Design review of a nanobody against a GntR family transcriptional regulator

The target is a DNA-binding transcriptional regulator of the GntR family, from Actinomycetes.

Target sequence: MHDLGGRIEQSSLKDKVLAILRKNLITGDLVEGELYSAAAIASELGVSTSPVREALLTLVDQGVMEAVRNRGYRVLPLGESDRQEIYQMRSLLEIPSMVSLAGHPAVLAREAEFRAKADDIVEAVAAGDMVAYLEADLAFHLDLLRILGNERLTATVKSLRDQTRQLKLAAQLGSAELTRTARSHLLLLDAMVAGDAEGLQHLMVDHLEHIRTDWGSATTDAPSTQAAS

Starting nanobody, numbered sequentially along the chain: DVQLVESGGGSVQAGGSLRLSCAASGRTSSIRHMAWFRQAPGKEREFVVAINLILLITSYADSVKGRFTISVDNAKDTVYLQMNSLKPEDTAVYYCAAVLKRSSNSRAKYYWGLGTQVTVSS

The predicted pose of the binder on its target:
């Protein structure tokens, strides 16, 4: 057996490409219904087409895109029922998991690390960088969940987050609402460090509610109609 | 207040096993988490394992996952740490810790035991 674990630098590059594509699917920079070529994406990212094609095929296998013969890869739209099912699954997994970390000894021991991660989220929003925001947000939540030591939980939550569309997010740059959402990660950590499970649950419910209502699909409604408040 | 008493430490050869116990007394119904930390000579105290007594969810440091198992008795007053496949780098004083359900302060408080020595010879 010569070398089944040989030089797999190309598979690592595929994973980096996949992460970038997932963030652009979340923000809608990869537009639902549009066709994309592996070559054009490879040129834009400064890489060869092989890792891009592998990443796109991964998204096809997951039902996020479809291969269109001789035309490229199309972004499949996420239906309203699919959006609600993803939100429900995230709530069922993330809320109780995060609440179980209230007062957790490993969180207390690593508080400064997690505060720095929460600060990265606030800084990304302040810089108007949606990709950095999504990366920092993911890192904050998954690194906390990894304390529980269940890799199936962490992988499942990551997958659900990769499937969550936040098409209105870019339009919220500079808004008080987005700034407040970014800063709420510091409040989550405050409740966690204080051992305040009830407060943490309420903060998590509010956090996910913004995903469902405020940052979600742009395809169902006009801008918010709540004029008096 | 909560008091914690560790037992079961000792010396073993590499590859051996030990079982630690931590008996909690006092306001034990207020405990949310029980945990083990360890401190090797010249090093900072480090997290080993925890159990959330409400949900019975366990958490392990990467260095011990698959080798150590935490469990709790039916009354949730005593936690055990089964340590298998011990290595010389597991040599440390092992401390039991508890964190309560409520805090009147901005930061939850640890309650610590006095520790029990574990020595693994090569």
């Amino acid at each position: 057996m010569h070398d089944l674990g040989g030089r797999i630098e190309q598979s690592s590059l595929k994973d980096k490409v996949l992460a970038i594509l997932r963030k652009n699917l979340i923000t809608g920079d990869l537009v639902e219904g549009e066709l994309y070529s592996a070559a054009a994406i490879a040129s834009e990212l400064g890489v060869s087409t092989s890792p891009v094609r592998e990443a796109l095929l991964t998204l096809v296998d997951q039902g996020v895109m479809e291969a269109v013969r001789n035309r490229g890869y199309r972004v499949l739209p996420l239906g309203e029922s699919d959006r609600q099912e993803i939100y429900q699954m995230r709530s069922l997994l993330e809320i109780p998991s995060m609440v179980s970390l209230a007062g957790h000894p490993a969180v207390l021991a690593r508080e400064a690390e997690f505060r720095a991660k929460a600060d990265d989220i606030v800084e990304a929003v302040a810089a108007g960088d949606m990709v950095a925001y999504l990366e920092a947000d993911l890192a904050f939540h998954l690194d906390l969940l990894r304390i529980l030591g269940n890799e199936r939980l962490t992988a499942t939550v990551k997958s659900l987050r990769d499937q969550t569309r936040q098409l209105k997010l870019a339009a919220q740059l500079g808004s008080a609402e987005l700034t407040r959402t970014a800063r709420s990660h510091l409040l989550l950590l405050d409740a966690m460090v204080a051992g305040d499970a009830e407060g943490l649950q309420h903060l998590m419910v509010d956090h996910l509610e913004h995903i469902r209502t405020d940052w979600g699909s742009a395809t169902t409604d006009a801008p918010s109609t709540q004029a008096a408040s | 207040d909560v008091q914690l008493v560790e037992s079961g430490g000792g010396s073993v050869q590499a590859g051996g096993s030990l079982r630690l116990s931590c008996a909690a007394s006092g306001r034990t119904s207020s405990i949310r988490h029980m945990a083990w930390f360890r401190q090797a000579p010249g090093k900072e105290r480090e997290f080993v394992v925890a159990i959330n007594l409400i949900l019975l969810i366990t958490s392990y440091a990467d260095s011990v996952k698959g080798r150590f198992t935490i469990s709790v008795d039916n009354a949730k007053d005593t936690v055990y740490l089964q340590m298998n496949s011990l290595k010389p780098e597991d040599t440390a004083v092992y401390y039991c810790a508890a964190v309560l359900k409520r805090s009147s302060n901005s930061r939850a408080k640890y309650y610590w035991g006095l520790g029990t020595q574990v020595t693994v010879s090569s």

All structures and outcomes here are computed predictions of the binding interface, and none has been measured.

The first variant combines the binder edits A50I and S59M, and the verdict is severely impaired predicted binding. In the starting design, both residues sit in CDR2: A50 rests against target P105, while S59 hydrogen bonds to target H104 and the backbone of I147 and lies against L148. The variant cannot be placed on the target with confidence. Isoleucine may crowd the proline, and methionine cannot replace the serine hydroxyl, but the pair does not separate these possibilities.

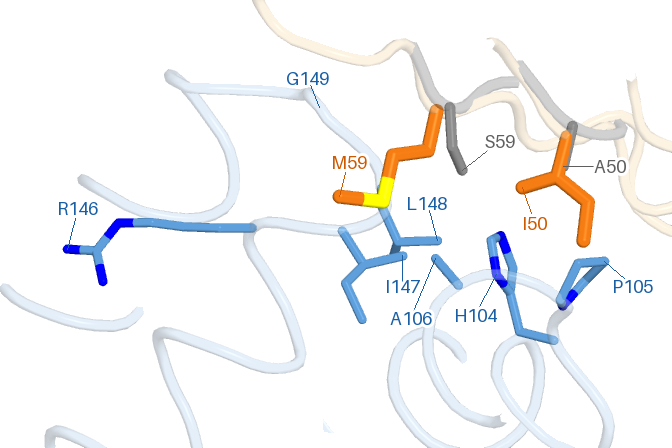
S59M and A50I laid onto the earlier design's pose near target H104, P105, I147 and L148, with old side chains gray, new ones orange and target residues blue. In every panel, a dashed line is a polar contact in that particular model; the text counts only contacts that most of the models share.

The S59L and S106W variant shows far poorer predicted binding. Again no reliable pose emerges. Leucine removes the hydroxyl from binder position 59, and tryptophan adds a large ring in CDR3, where S106 only grazes target D190, V193 and A194. Either edit could be responsible.

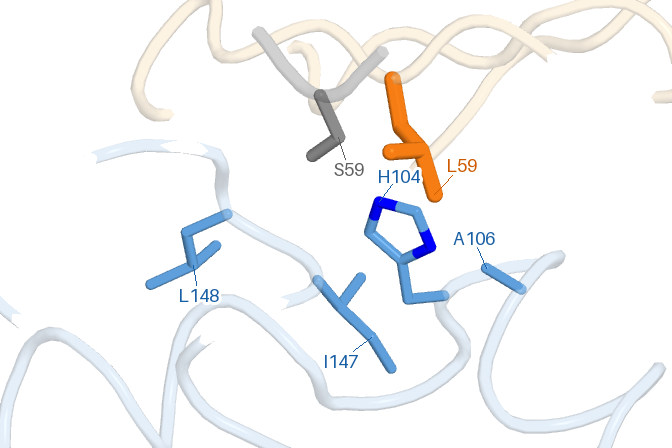
S59L with target H104, A106, I147 and L148.

In a word, the prediction for T58P is neutral. This CDR2 position only brushes target L148, as threonine or as proline. Elsewhere, binder R107 loses its hydrogen bond to the backbone of target L108 at no evident cost. Position 58 seems to contribute little directly, and the starting design remains the best design so far.

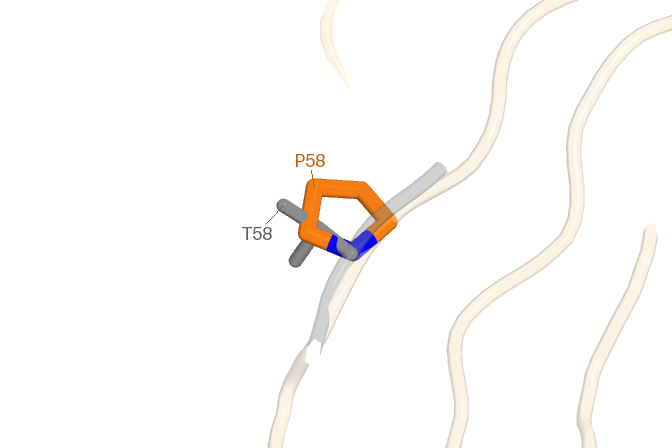
T58P, with no target residue close enough to be drawn.

For S59A with R107Y, the verdict is a greatly impaired binder in the model. The complex has no dependable pose. Alanine removes the hydrogen bonding group of binder S59 without adding bulk. Tyrosine replaces a CDR3 arginine that forms a salt bridge with target E111, hydrogen bonds to the backbone of L108 and packs against V193. Two polar anchors change at once, so this variant alone cannot assign the loss.

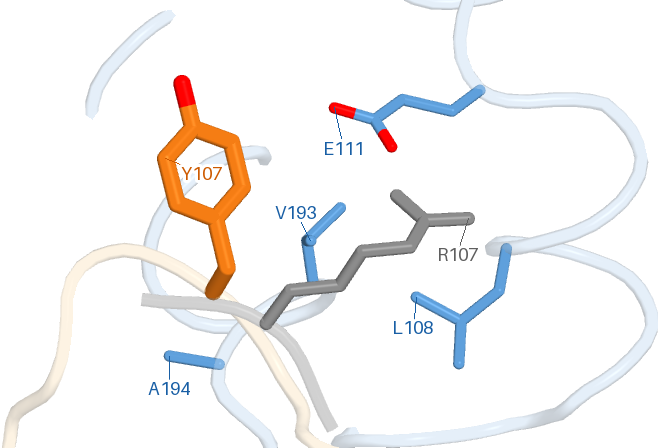
R107Y with target L108, E111, V193 and A194.

The single edit R107Y shows essentially unchanged predicted binding. Binder Y107 hydrogen bonds to target E111 and lies against both E111 and V193, apparently making up for the lost salt bridge and backbone bond. Binder R32 also gains contact with target A102, while binder A108 loses contact with target L108. The edit is not kept, but it points to S59A as the likely cause of the previous loss. Since alanine is smaller than serine, the missing hydroxyl is a better explanation than crowding.

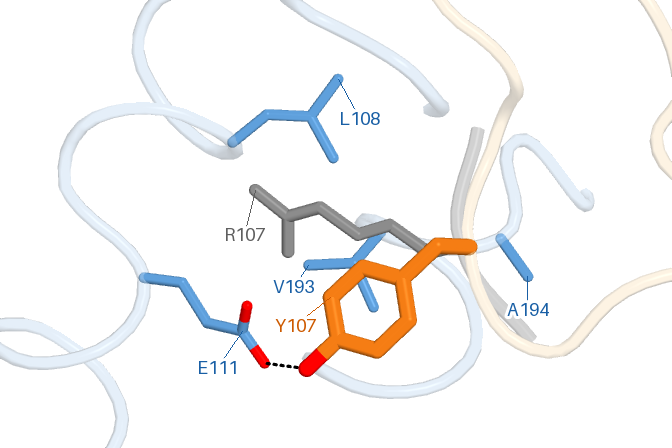
R107Y on its own, with target L108, E111, V193 and A194.

Summed up, S103W with Y110S is predicted to be much worse. The model finds no convincing placement for this CDR3 pair. Binder Y110 normally hydrogen bonds to the backbone of target P105 and covers P105 and L108, a reach that serine lacks. Binder S103 makes only glancing contact with target A194, and tryptophan may not fit there. Neither edit can be singled out.

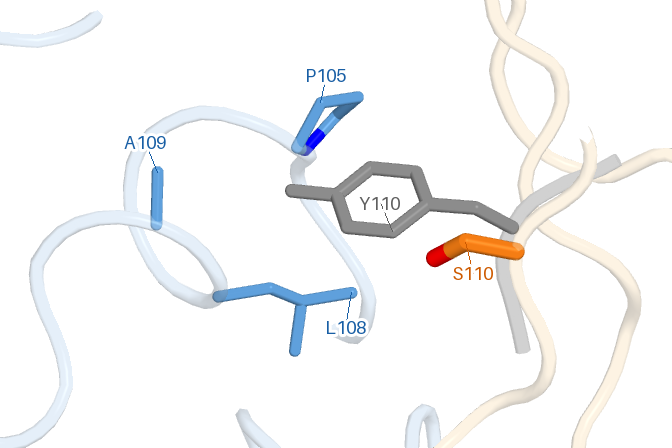
Y110S with target P105, L108 and A109.

The verdict on A35I with L55M is impaired predicted binding. In CDR1, binder I35 still touches target P105, as alanine does. In CDR2, methionine at 55 contacts target P96 in place of the leucine's partner, S100. Binder H33 also loses its packing against target G103 and P105, and framework F47 loses target A106. A larger residue at 35 may push these neighbours away from the target, although the shift at 55 could contribute too.

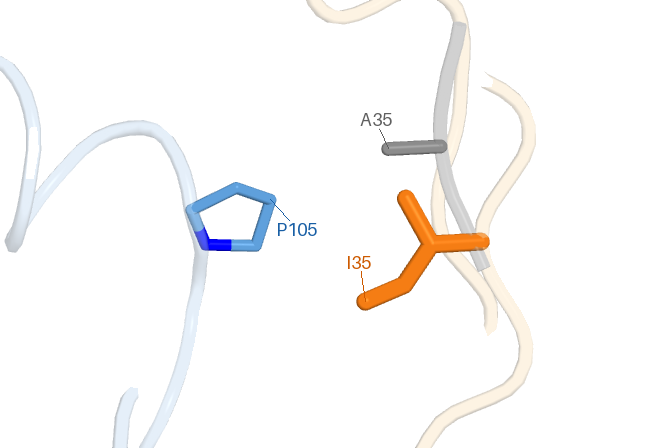
A35I with target P105.

The A50T variant shows much poorer predicted binding. This one edit is enough to leave the complex without a trustworthy pose. Binder A50 joins A35, F37 and Y110 around target P105, and threonine brings both a branch and a hydroxyl into that nonpolar setting. Together with the earlier isoleucine variant, this suggests there is little room for more than a methyl group.

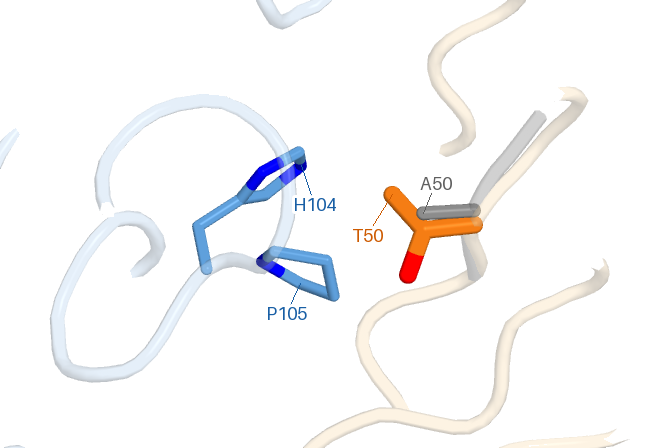
A50T with target H104 and P105.

The short answer for A50D with S106L is far worse, as modelled. Here a pose survives: binder D50 lies against target H104 and P105, and L106 only skims V193 and A194, much as serine does. A carboxylate pressed against a proline ring is probably costly, since it sheds water without an obvious polar partner. That fits the other edits at 50, though S106L is not tested alone.

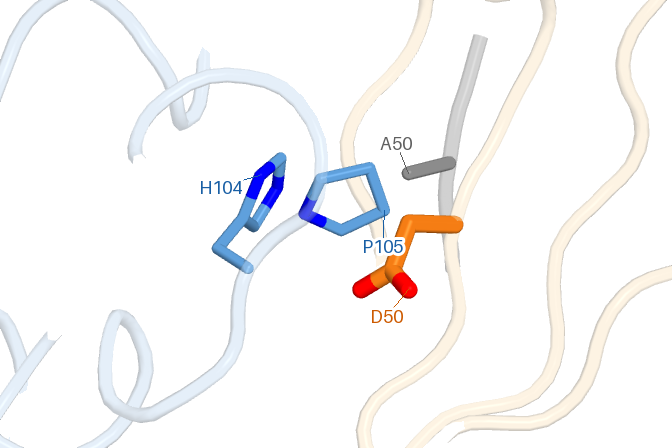
A50D with target H104 and P105.

For R102N, the verdict is an improved binder by prediction. Neither arginine nor asparagine at this binder CDR3 position holds a steady contact with the target, so the contacts do not explain the gain. An effect on loop shape or overall charge is possible. R102N is carried forward, and this variant becomes the best design so far.

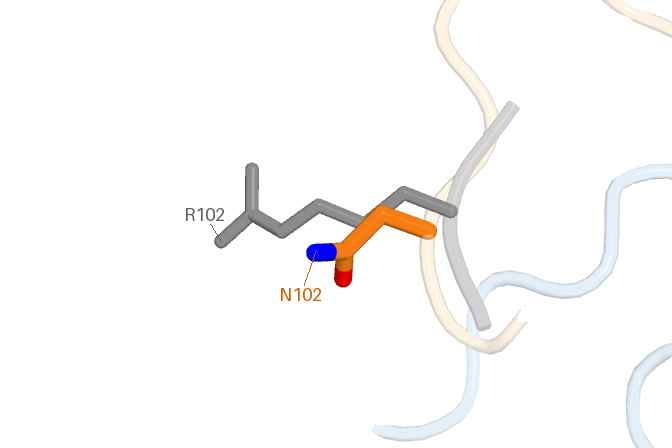
R102N, with no target residue near enough to be drawn.

Adding H33F and T58K shows better predicted binding. In the best design so far, binder H33 in CDR1 hydrogen bonds to the backbone of target A102 and H104 and packs against G103, H104 and P105. Phenylalanine gives up those bonds but keeps the packing. Its neighbour, binder R32, now bonds to the backbone of target A102 and G195, while binder N52 loses its bond to target S100. K58 stays at the fringe of target L148. A nonpolar ring may suit this glycine and proline surface, with R32 taking over the polar role, but neither edit is isolated. Both are carried forward alongside R102N.

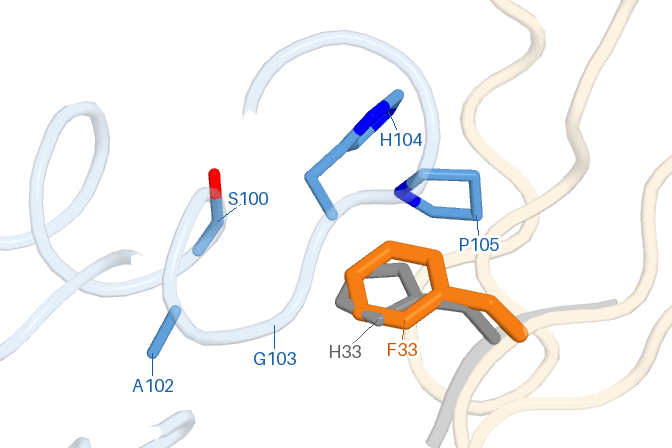
H33F with target S100, A102, G103, H104 and P105.

In a word, R107I is predicted to be worse. Isoleucine loses the salt bridge to target E111 and the bond to the L108 backbone, and it makes only faint contact with V193 and A194. Binder N102 picks up a hydrogen bond to the backbone of target A194 and contact with G195, but these do not make up the difference. Given the tolerated tyrosine, position 107 appears to need a side chain long enough to offer E111 a polar tip.

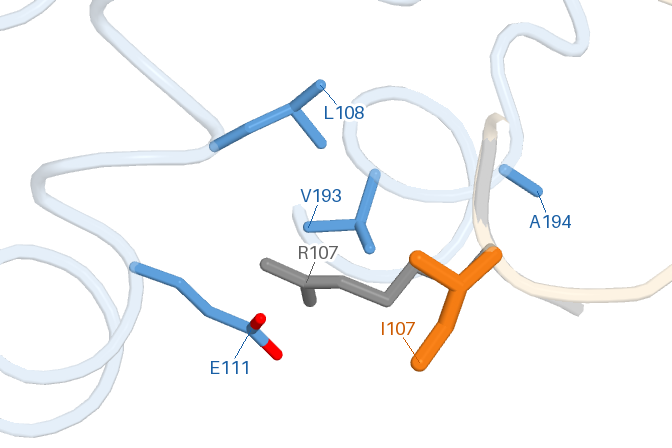
R107I with target L108, E111, V193 and A194.

The verdict on A108G is impaired predicted binding. Binder A108 in CDR3 makes a backbone-to-backbone hydrogen bond with target V193, whereas G108 hardly reaches that residue. The adjacent binder R107 also loses its bond to the backbone of target L108. Glycine has the same backbone bonding groups as alanine, so the likely cause is a more flexible loop that no longer holds them in place.

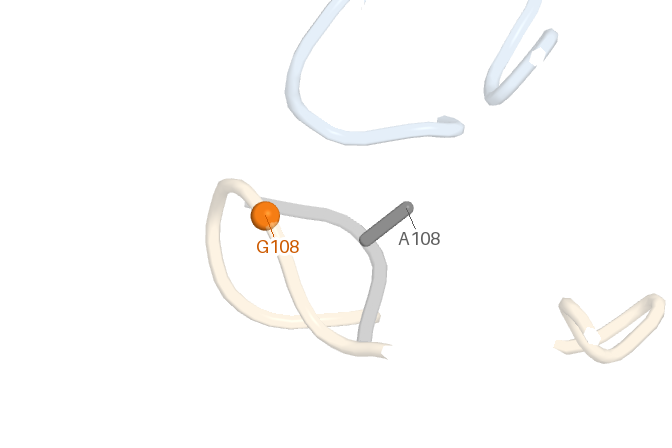
A108G, with the old binder laid onto the new pose and no target residue close enough to be drawn.

The R32N and I57F variant shows far poorer predicted binding. Binder N32 keeps the bond to the backbone of target A102 but loses the one to G195. In CDR2, F57 spreads across target S100, L148, N150 and L153, where isoleucine touches only L148. Meanwhile binder R107 loses its bond to target L108, and the bond from binder Y110 moves from the backbone of target P105 to that of G103. The shorter residue at 32 or the bulkier one at 57 may unsettle the pose; in either case, wider contact at one site does not rescue it.

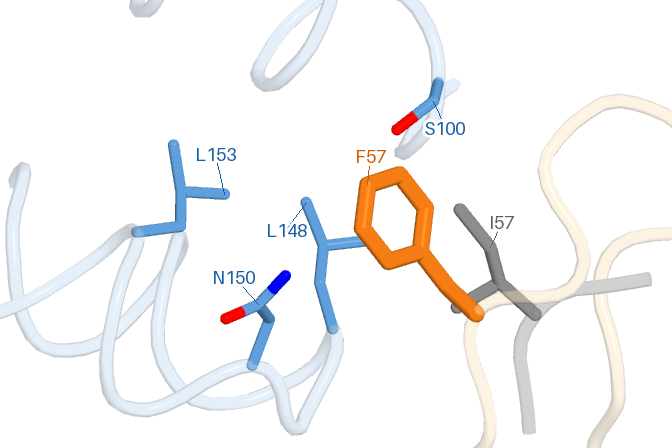
I57F with target S100, L148, N150 and L153.

Summed up, S104G with Y110E is neutral in the prediction. Binder position 104 has no lasting target contact before or after. E110 keeps contact with target L108 but loses the tyrosine's bond and packing at P105. Binder V99 gains contact with target P105 and L108, perhaps compensating, while binder F47 loses target P105 and binder I57 loses target L148. The ring at 110 is thus replaceable in this setting, which cautions against blaming its removal alone for the earlier S103W and Y110S result. These edits are not kept.

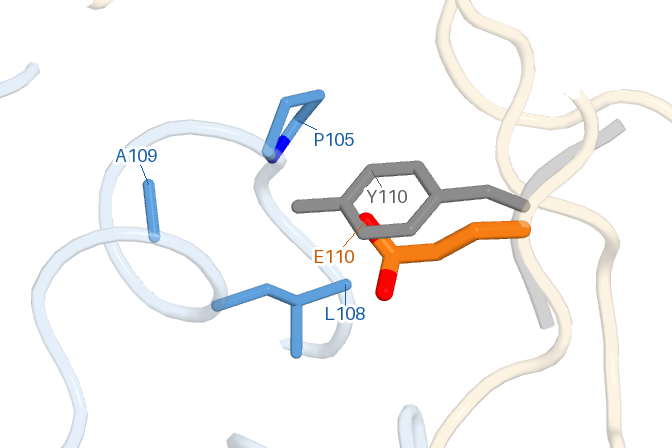
Y110E with target P105, L108 and A109.

The best design overall carries H33F, T58K and R102N. It has a confidently modelled interface and is predicted to bind far better than the starting design.

Final sequence: DVQLVESGGGSVQAGGSLRLSCAASGRTSSIRFMAWFRQAPGKEREFVVAINLILLIKSYADSVKGRFTISVDNAKDTVYLQMNSLKPEDTAVYYCAAVLKNSSNSRAKYYWGLGTQVTVSS

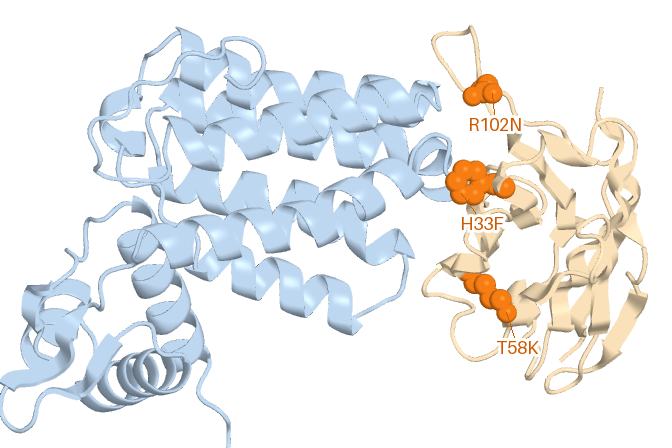
The whole final complex, with the target pale blue, the binder pale orange and side chains that differ from the start as orange spheres.

The predictions favor a close, largely nonpolar fit around target P105 and the loop leading into it. On the binder, that means alanine at 50 and probably at 35, with F33, F37 and F47 supplying aromatic surface; Y110 adds to it but can be replaced in at least one combination. Around this core, they favor a small hydroxyl at 59 for target H104 and I147, a long side chain with a polar tip at 107 for target E111, and alanine over glycine at 108 to hold the backbone bond to target V193. R32, which reaches the backbone of target A102 and G195, and I57 against target L148 are worth keeping, though they are only tested together. Asparagine is favored over arginine at binder 102 for reasons the contacts leave open, and 58 looks permissive. The edits to avoid are larger or charged residues at 50, loss of the hydroxyl at 59, a short nonpolar residue at 107 and glycine at 108.